Side-chain swaps in a minibinder against a DUF386 protein

The surface our binder covers is a patch of strands and loops on a DUF386 domain-containing protein from Macrococcus canis. It is rich in charged side chains, with a tryptophan and some isoleucines among them. Every structure and every change in binding we discuss is computed, with nothing measured.

The target: MLLMEYKNSKLQSDINNPVINKIIDYINEKSLDNVGQGIHTINDNFYYNVIEMNTTIAENREWESHKEFYDVHLILEGSERIQFNYLSNMNLEEYDAKNDWQKMNGNFKFDFILEEGDLLLLEPNDAHKTGIIINAPAPIRKVVFKVHI

The starting minibinder, 81 residues long: MTQEDVIKALEDKENLKKFLEELDKLDSKERKEALKQIIQNGQDHFFNKELAKAISKFSTIGDLTDEKEEEIREILSKFVQ

Co-folded model of the target and the binder:
């Protein structure tokens, strides 16, 4: 996983990652300020989902990882807690190939807060649980970019 | 109804239809718990993103009222037709 700072249309890192570069180029060209909820398809290998939800307690959320796409997460409004572990530490369940969703159960290794100005890259071995409260339930608007591996 | 059964309802229209049929067999408390899990995980995992948007307005923090249960079931039913 890579957690990076993105401010003023600029990555605050010298990292040169092709997936991150693709996302930043898209955001700088198209702006996300007024995008509607739902799937926005760019092409077969690149799309994003705009999600509006209320955060909830961790026990009400599901663990996930993805085999076919990289995830890049950013927050448009609000904040969420994300729980993380290595996929090798998790008890794997059924893989939903139609939705590219590896299901699992297990404990987190650590958690962190994702908020505006954060850019998060998640790879196939990055088990994650998202949409979790900080202190109390709150509305969040976020974008999940999918880039085909 | 298990959490795995609830999660399978997110995967496609046929599984969602089966979920609604099984839901009718549960008592009120069990129905409301199953619907809370559908709402909580559906916004980012539902096979249909218009469905995910339609359910986004419901809170799952407290118990669902009978009115909210009926409203959620009506929404879900539209997407299995």
């Amino acid at each position: 996983m890579l957690l990076m700072e993105y401010k003023n249309s600029k990555l605050q890192s010298d990292i040169n990652n092709p997936v991150i570069n693709k996302i930043i180029d898209y955001i700088n060209e198209k702006s996300l300020d007024n995008v509607g909820q739902g799937i926005h398809t760019i092409n077969d290998n690149f799309y994003y989902n705009v999600i509006e939800m209320n955060t909830t307690i961790a026990e009400n959320r599901e663990w996930e990882s993805h085999k076919e796409f990289y995830d890049v997460h950013l927050i448009l409004e609000g904040s969420e807690r994300i729980q993380f572990n290595y996929l090798s530490n998790m008890n794997l369940e059924e893989y939903d190939a139609k939705n590219d969703w590896q299901k699992m159960n297990g404990n987190f290794k650590f958690d962190f807060i994702l908020e505006e100005g954060d850019l998060l890259l998640l790879e196939p071995n990055d088990a994650h649980k998202t949409g979790i409260i900080i202190n109390a339930p709150a509305p969040i608007r976020k974008v999940v970019f999918k880039v085909h591996i | 109804m298990t959490q795995e059964d609830v999660i399978k309802a997110l995967e496609d229209k046929e599984n969602l239809k089966k979920f609604l049929e099984e839901l009718d067999k549960l008592d009120s408390k069990e129905r409301k718990e199953a619907l809370k899990q559908i709402i909580q995980n559906g916004q980012d995992h539902f096979f249909n993103k218009e469905l995910a948007k339609a359910i986004s307005k419901f809170s799952t923090i407290g118990d669902l009222t009978d009115e909210k249960e009926e409203e959620i079931r009506e929404i879900l039913s539209k997407f299995v037709q």

The binder's first helix lies against the target's Glu62, Trp101 and Lys103, while its third meets the target's Ile51, Asn60, Arg61 and Glu64. We compare each variant with the template, meaning the best design so far.

We begin with N41Q+I61D, and predicted binding is weaker. The binder's Asn41, in helix 3, hydrogen bonds to the backbone of the target's Asn60, while the binder's Ile61 is a loop residue without steady contact. A longer amide may overshoot that bond, but the variant cannot be placed reliably enough to tell.

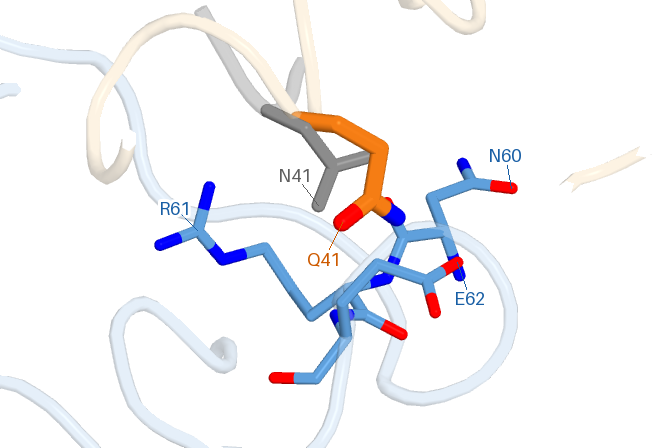
N41Q laid onto the template's pose near the target's Asn60, Arg61 and Glu62, with the old side chain gray, the new one orange and target residues blue. These views use one predicted model apiece and draw its polar contacts as dashes; the description keeps to bonds found in a majority of the models.

K8V+Q40R also lowers predicted affinity. The binder's Lys8 has no regular partner, and its Gln40 makes a backbone hydrogen bond with the target's Arg61. Another arginine nearby could be repelled, though the new pose is uncertain.

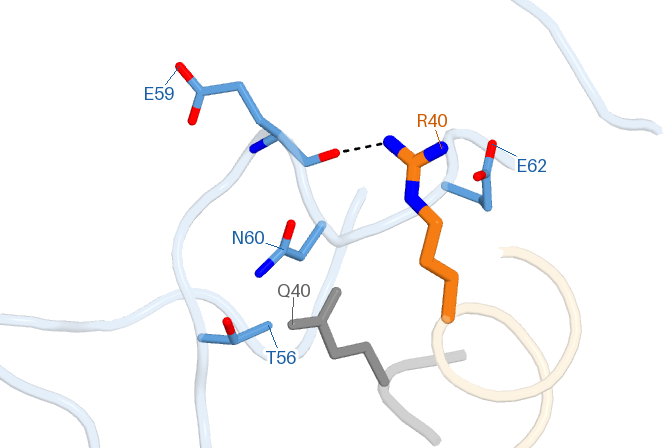
Q40R with the target's Thr56, Glu59, Asn60 and Glu62.

With D12N+N41M, predicted binding is about the same. Binder position 12 stays out of steady contact, while Met41 trades the bond to the target's Asn60 for packing against its Glu62. The binder shifts, losing its Gln40 and Asp44 links to the target's Arg61 but gaining contacts with the target's Gln37 and Glu52. These may cancel out, and we keep the template.

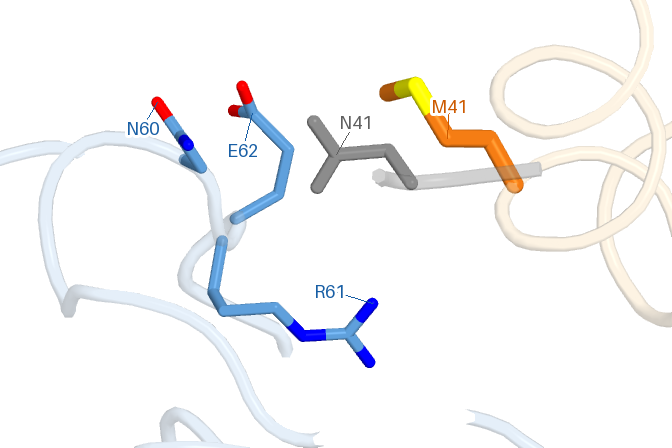
N41M beside the target's Asn60, Arg61 and Glu62.

Next is K8L+A52V, whose predicted affinity is lower. Neither binder position, in helices 1 and 4, holds a steady contact in the template, and the variant has no dependable pose. The contacts leave this loss unexplained.

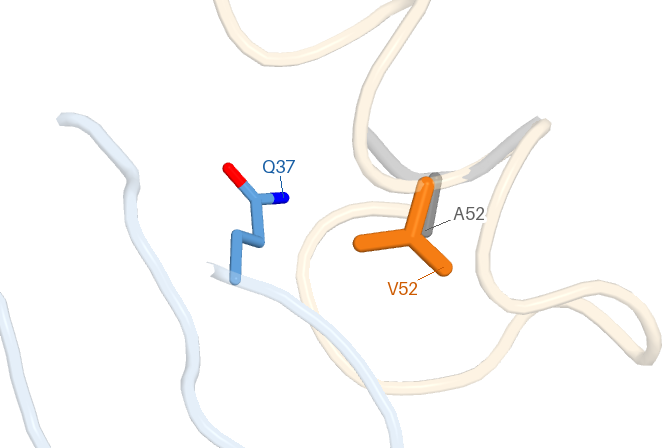
A52V laid onto the template's pose near the target's Gln37.

For E11R+Q43M, predicted binding weakens. The binder's Glu11, in helix 1, forms a salt bridge with the target's Lys103, although the target's acidic Glu94 and Asp96 are also close. The binder's Gln43 rests against the target's Ile51. Arginine might clash electrostatically with that lysine, but the model settles on no clear arrangement.

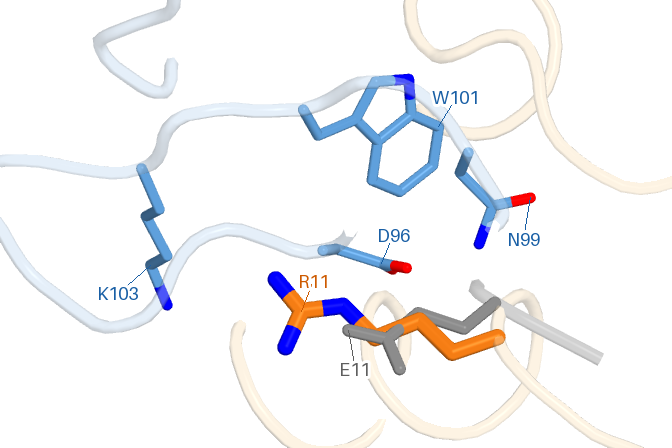
E11R among the target's Asp96, Asn99, Trp101 and Lys103.

E11M+Q40F leaves predicted affinity essentially unchanged, so the template stays. The binder's Met11 gives up the salt bridge and only grazes the target's Glu94, Asp96 and Lys103. Its Phe40 keeps the backbone bond to the target's Arg61 and adds packing on Thr56 and Asn60. The bridge seems dispensable here, perhaps offset by that packing or by relief of acid-to-acid repulsion.

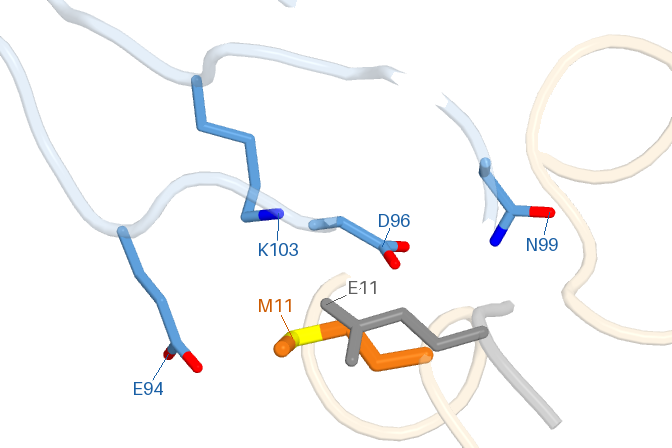
E11M with the target's Glu94, Asp96, Asn99 and Lys103.

Now take E11R+D44R, where predicted binding is weaker. The binder's Asp44, in helix 3, pairs with the target's Arg61, so both swaps turn an acid in a salt bridge into a base. Repulsion is a plausible cause, with no trustworthy pose to confirm it.

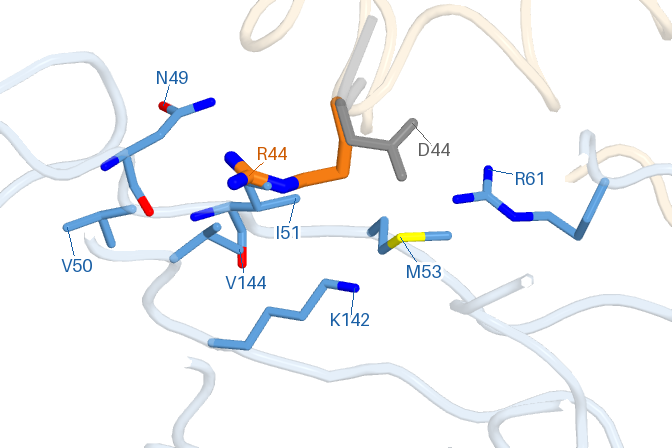
D44R laid onto the template's pose near the target's Ile51, Met53, Arg61 and Lys142.

D44G+S56H brings lower predicted affinity. Glycine removes the acid facing the target's Arg61 and tends to loosen a helix. Histidine adds bulk where the binder's Ser56 just brushes the target's Gln37. Either could contribute, and the variant's position is unresolved.

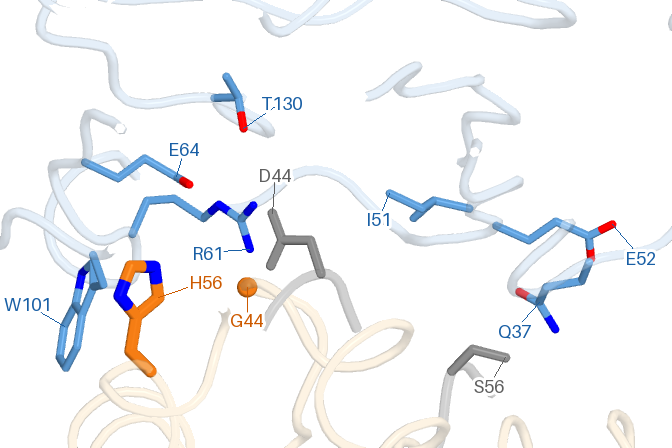
D44G and S56H with the target's Gln37, Ile51, Arg61 and Glu64.

With Q3R+E11R, we get weaker predicted binding and an uncertain pose. In the template, the binder's Gln3 hydrogen bonds to the target's Glu62. All three variants carrying E11R have fallen behind, which casts suspicion on that swap, although it never appears alone.

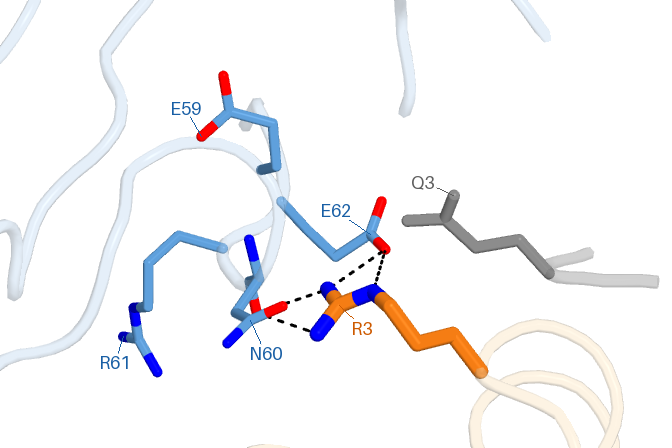
Q3R near the target's Glu59, Asn60, Arg61 and Glu62.

For Q37I+D44E, predicted binding is stronger, and both swaps enter the template. Binder position 37 has no steady contact before or after. The binder's Glu44 keeps the salt bridge to the target's Arg61, still near Glu64, and now packs against the target's Ile51. Its extra methylene plausibly supplies that packing, though isoleucine may help indirectly. The binder's Ser59 and Thr60 also gain backbone bonds with the target's Asn54, while its His45 and Lys49 lose some packing.

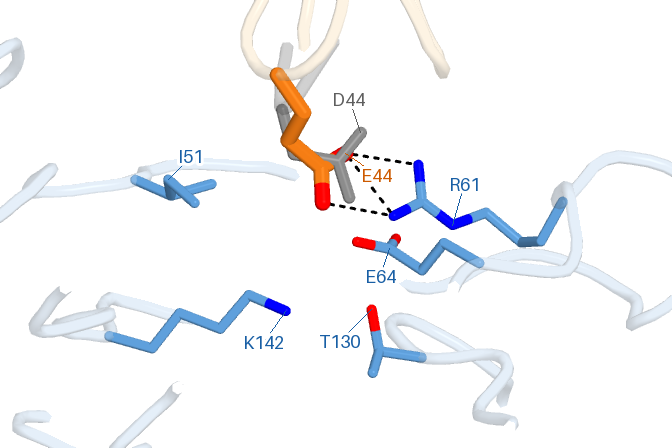
D44E among the target's Ile51, Arg61, Glu64, Thr130 and Lys142.

N41P+Q43E makes predicted affinity far lower. Proline removes the binder's side-chain bond to the target's Asn60 and can distort helix 3. The binder's Gln43 now hydrogen bonds to the target's Gln37 and Glu52 backbone, and glutamate cannot donate such bonds. Both explanations are tentative, since no reliable complex emerges.

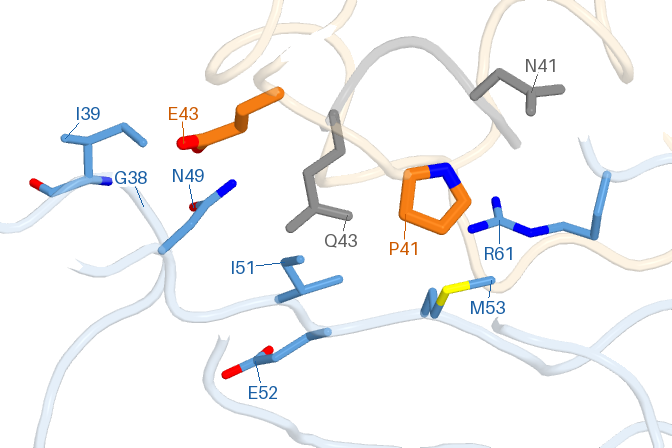
Q43E and N41P laid onto the template's pose near the target's Ile51, Glu52, Met53 and Arg61.

Then comes F47I+K49Q, with much weaker predicted binding and no settled pose. The binder's Phe47, in a loop, only skims the target's Lys98 and Asn99, and its Lys49 has no steady partner in this template. Such sparse contacts do not account for the drop.

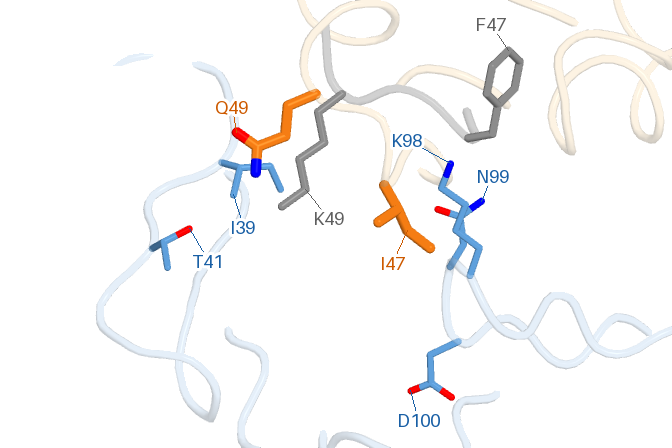
F47I and K49Q laid onto the template's pose near the target's Ile39, Lys98 and Asn99.

With Q40N+F47H, predicted affinity is higher, and this becomes the template. The binder's shorter Asn40 retains the contacts with the target's Thr56 and Arg61 and adds packing on Asn60. Its His47 makes only glancing contact with the target's Asn99. The pose shifts, giving the binder's Lys8 a salt bridge to the target's Glu94 while its Gln3 and Gln43 lose some contacts. The gain may come from this reseating, and neither swap can claim it alone.

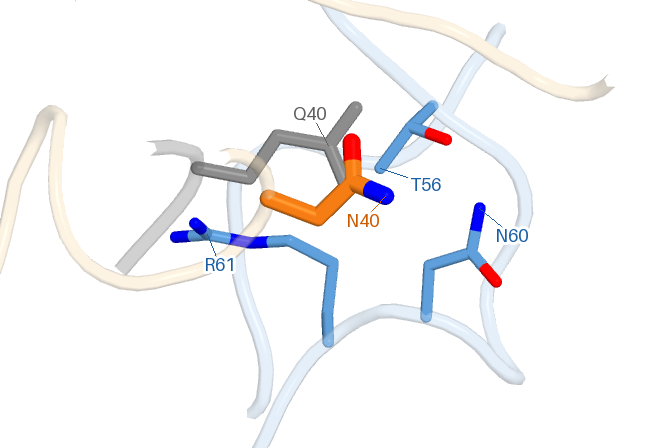
Q40N with the target's Thr56, Asn60 and Arg61.

E44I+T60N weakens predicted binding. In the template, the binder's Glu44 bridges to the target's Arg61 and Lys142 and hydrogen bonds to its Thr130. Isoleucine packs on the target's Ile51 and Met53 but loses all those polar links. Binder position 60 touches only lightly either way, so the missing acid is the likelier cause, despite some new contacts elsewhere.

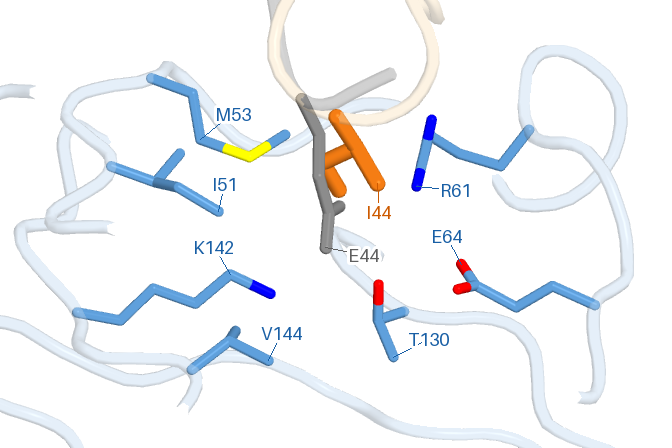
E44I among the target's Ile51, Met53, Arg61, Thr130 and Lys142.

For E11D+K49I, predicted affinity is far lower. The binder's Asp11 keeps the salt bridge to the target's Lys103 but loses the packing on Asp96 and the backbone bond with Asn99. The binder's Lys49 rests on the target's Ile39 in this template, a contact isoleucine does not maintain. Shorter reach at either position may be responsible.

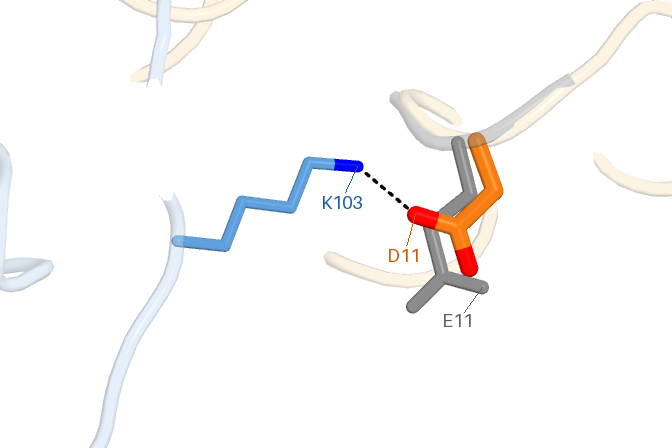
E11D facing the target's Lys103, with the old binder laid onto the new pose.

Q3R+I7L gives much stronger predicted binding, and both swaps are kept. The binder's Arg3 replaces a hydrogen bond to the target's Glu62 with packing there and salt bridges to Glu62 and Glu93. Its Leu7 meets the target's Glu62, Trp101 and Lys103, as isoleucine did, and its Ser56 gains a hydrogen bond to the target's Gln37. Charge pairing is an attractive explanation, though leucine may also fit better. The earlier loss with Q3R came on a different template and alongside E11R.

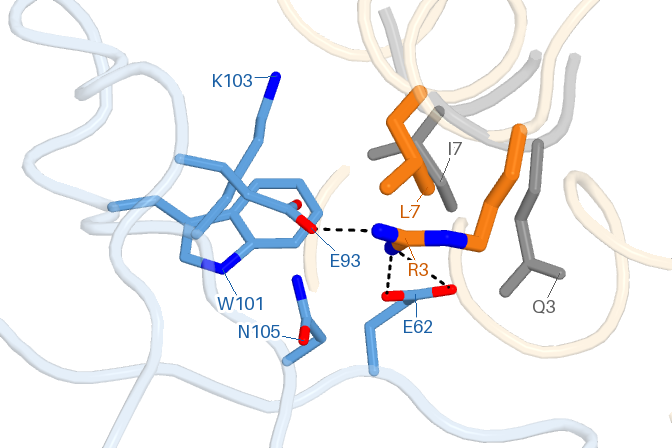
I7L and Q3R with the target's Glu62, Glu93, Trp101 and Lys103.

That variant is our best design, carrying Q3R+I7L+Q37I+Q40N+D44E+F47H. Its modelled interface is well defined, and its predicted affinity is far higher than at the start.

The final sequence: MTREDVLKALEDKENLKKFLEELDKLDSKERKEALKIIINNGQEHFHNKELAKAISKFSTIGDLTDEKEEEIREILSKFVQ

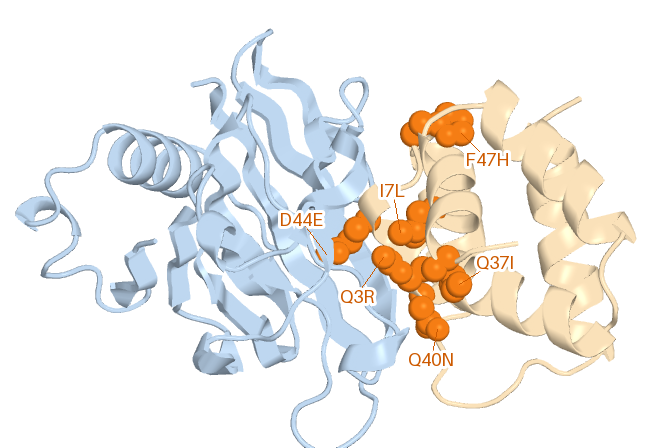
The whole final complex, with the target pale blue, the binder pale orange and the side chains that differ from the start as orange spheres.

So what does this target want? Remembering that swaps always came in pairs, the predictions favor arginine at binder position 3, facing the target's Glu62 and Glu93, and leucines at 7 and 10 against its Trp101. In helix 3, they favor asparagines at 40 and 41 along the target's Asn60 and Arg61, and His45 stays bonded to the target's Glu64. Binder position 44 does best with glutamate, which both packs on the target's Ile51 and pairs with its Arg61 and Lys142. Glutamate also suits binder position 11, though methionine is tolerated in one pairing, and the binder's lysines at 8 and 49 appear worth keeping.

The predictions argue against arginine or aspartate at binder position 11, removing the acid at 44, and proline at 41 together with an acid at 43. They favor side chains that match the local charge and reach far enough to pack as well.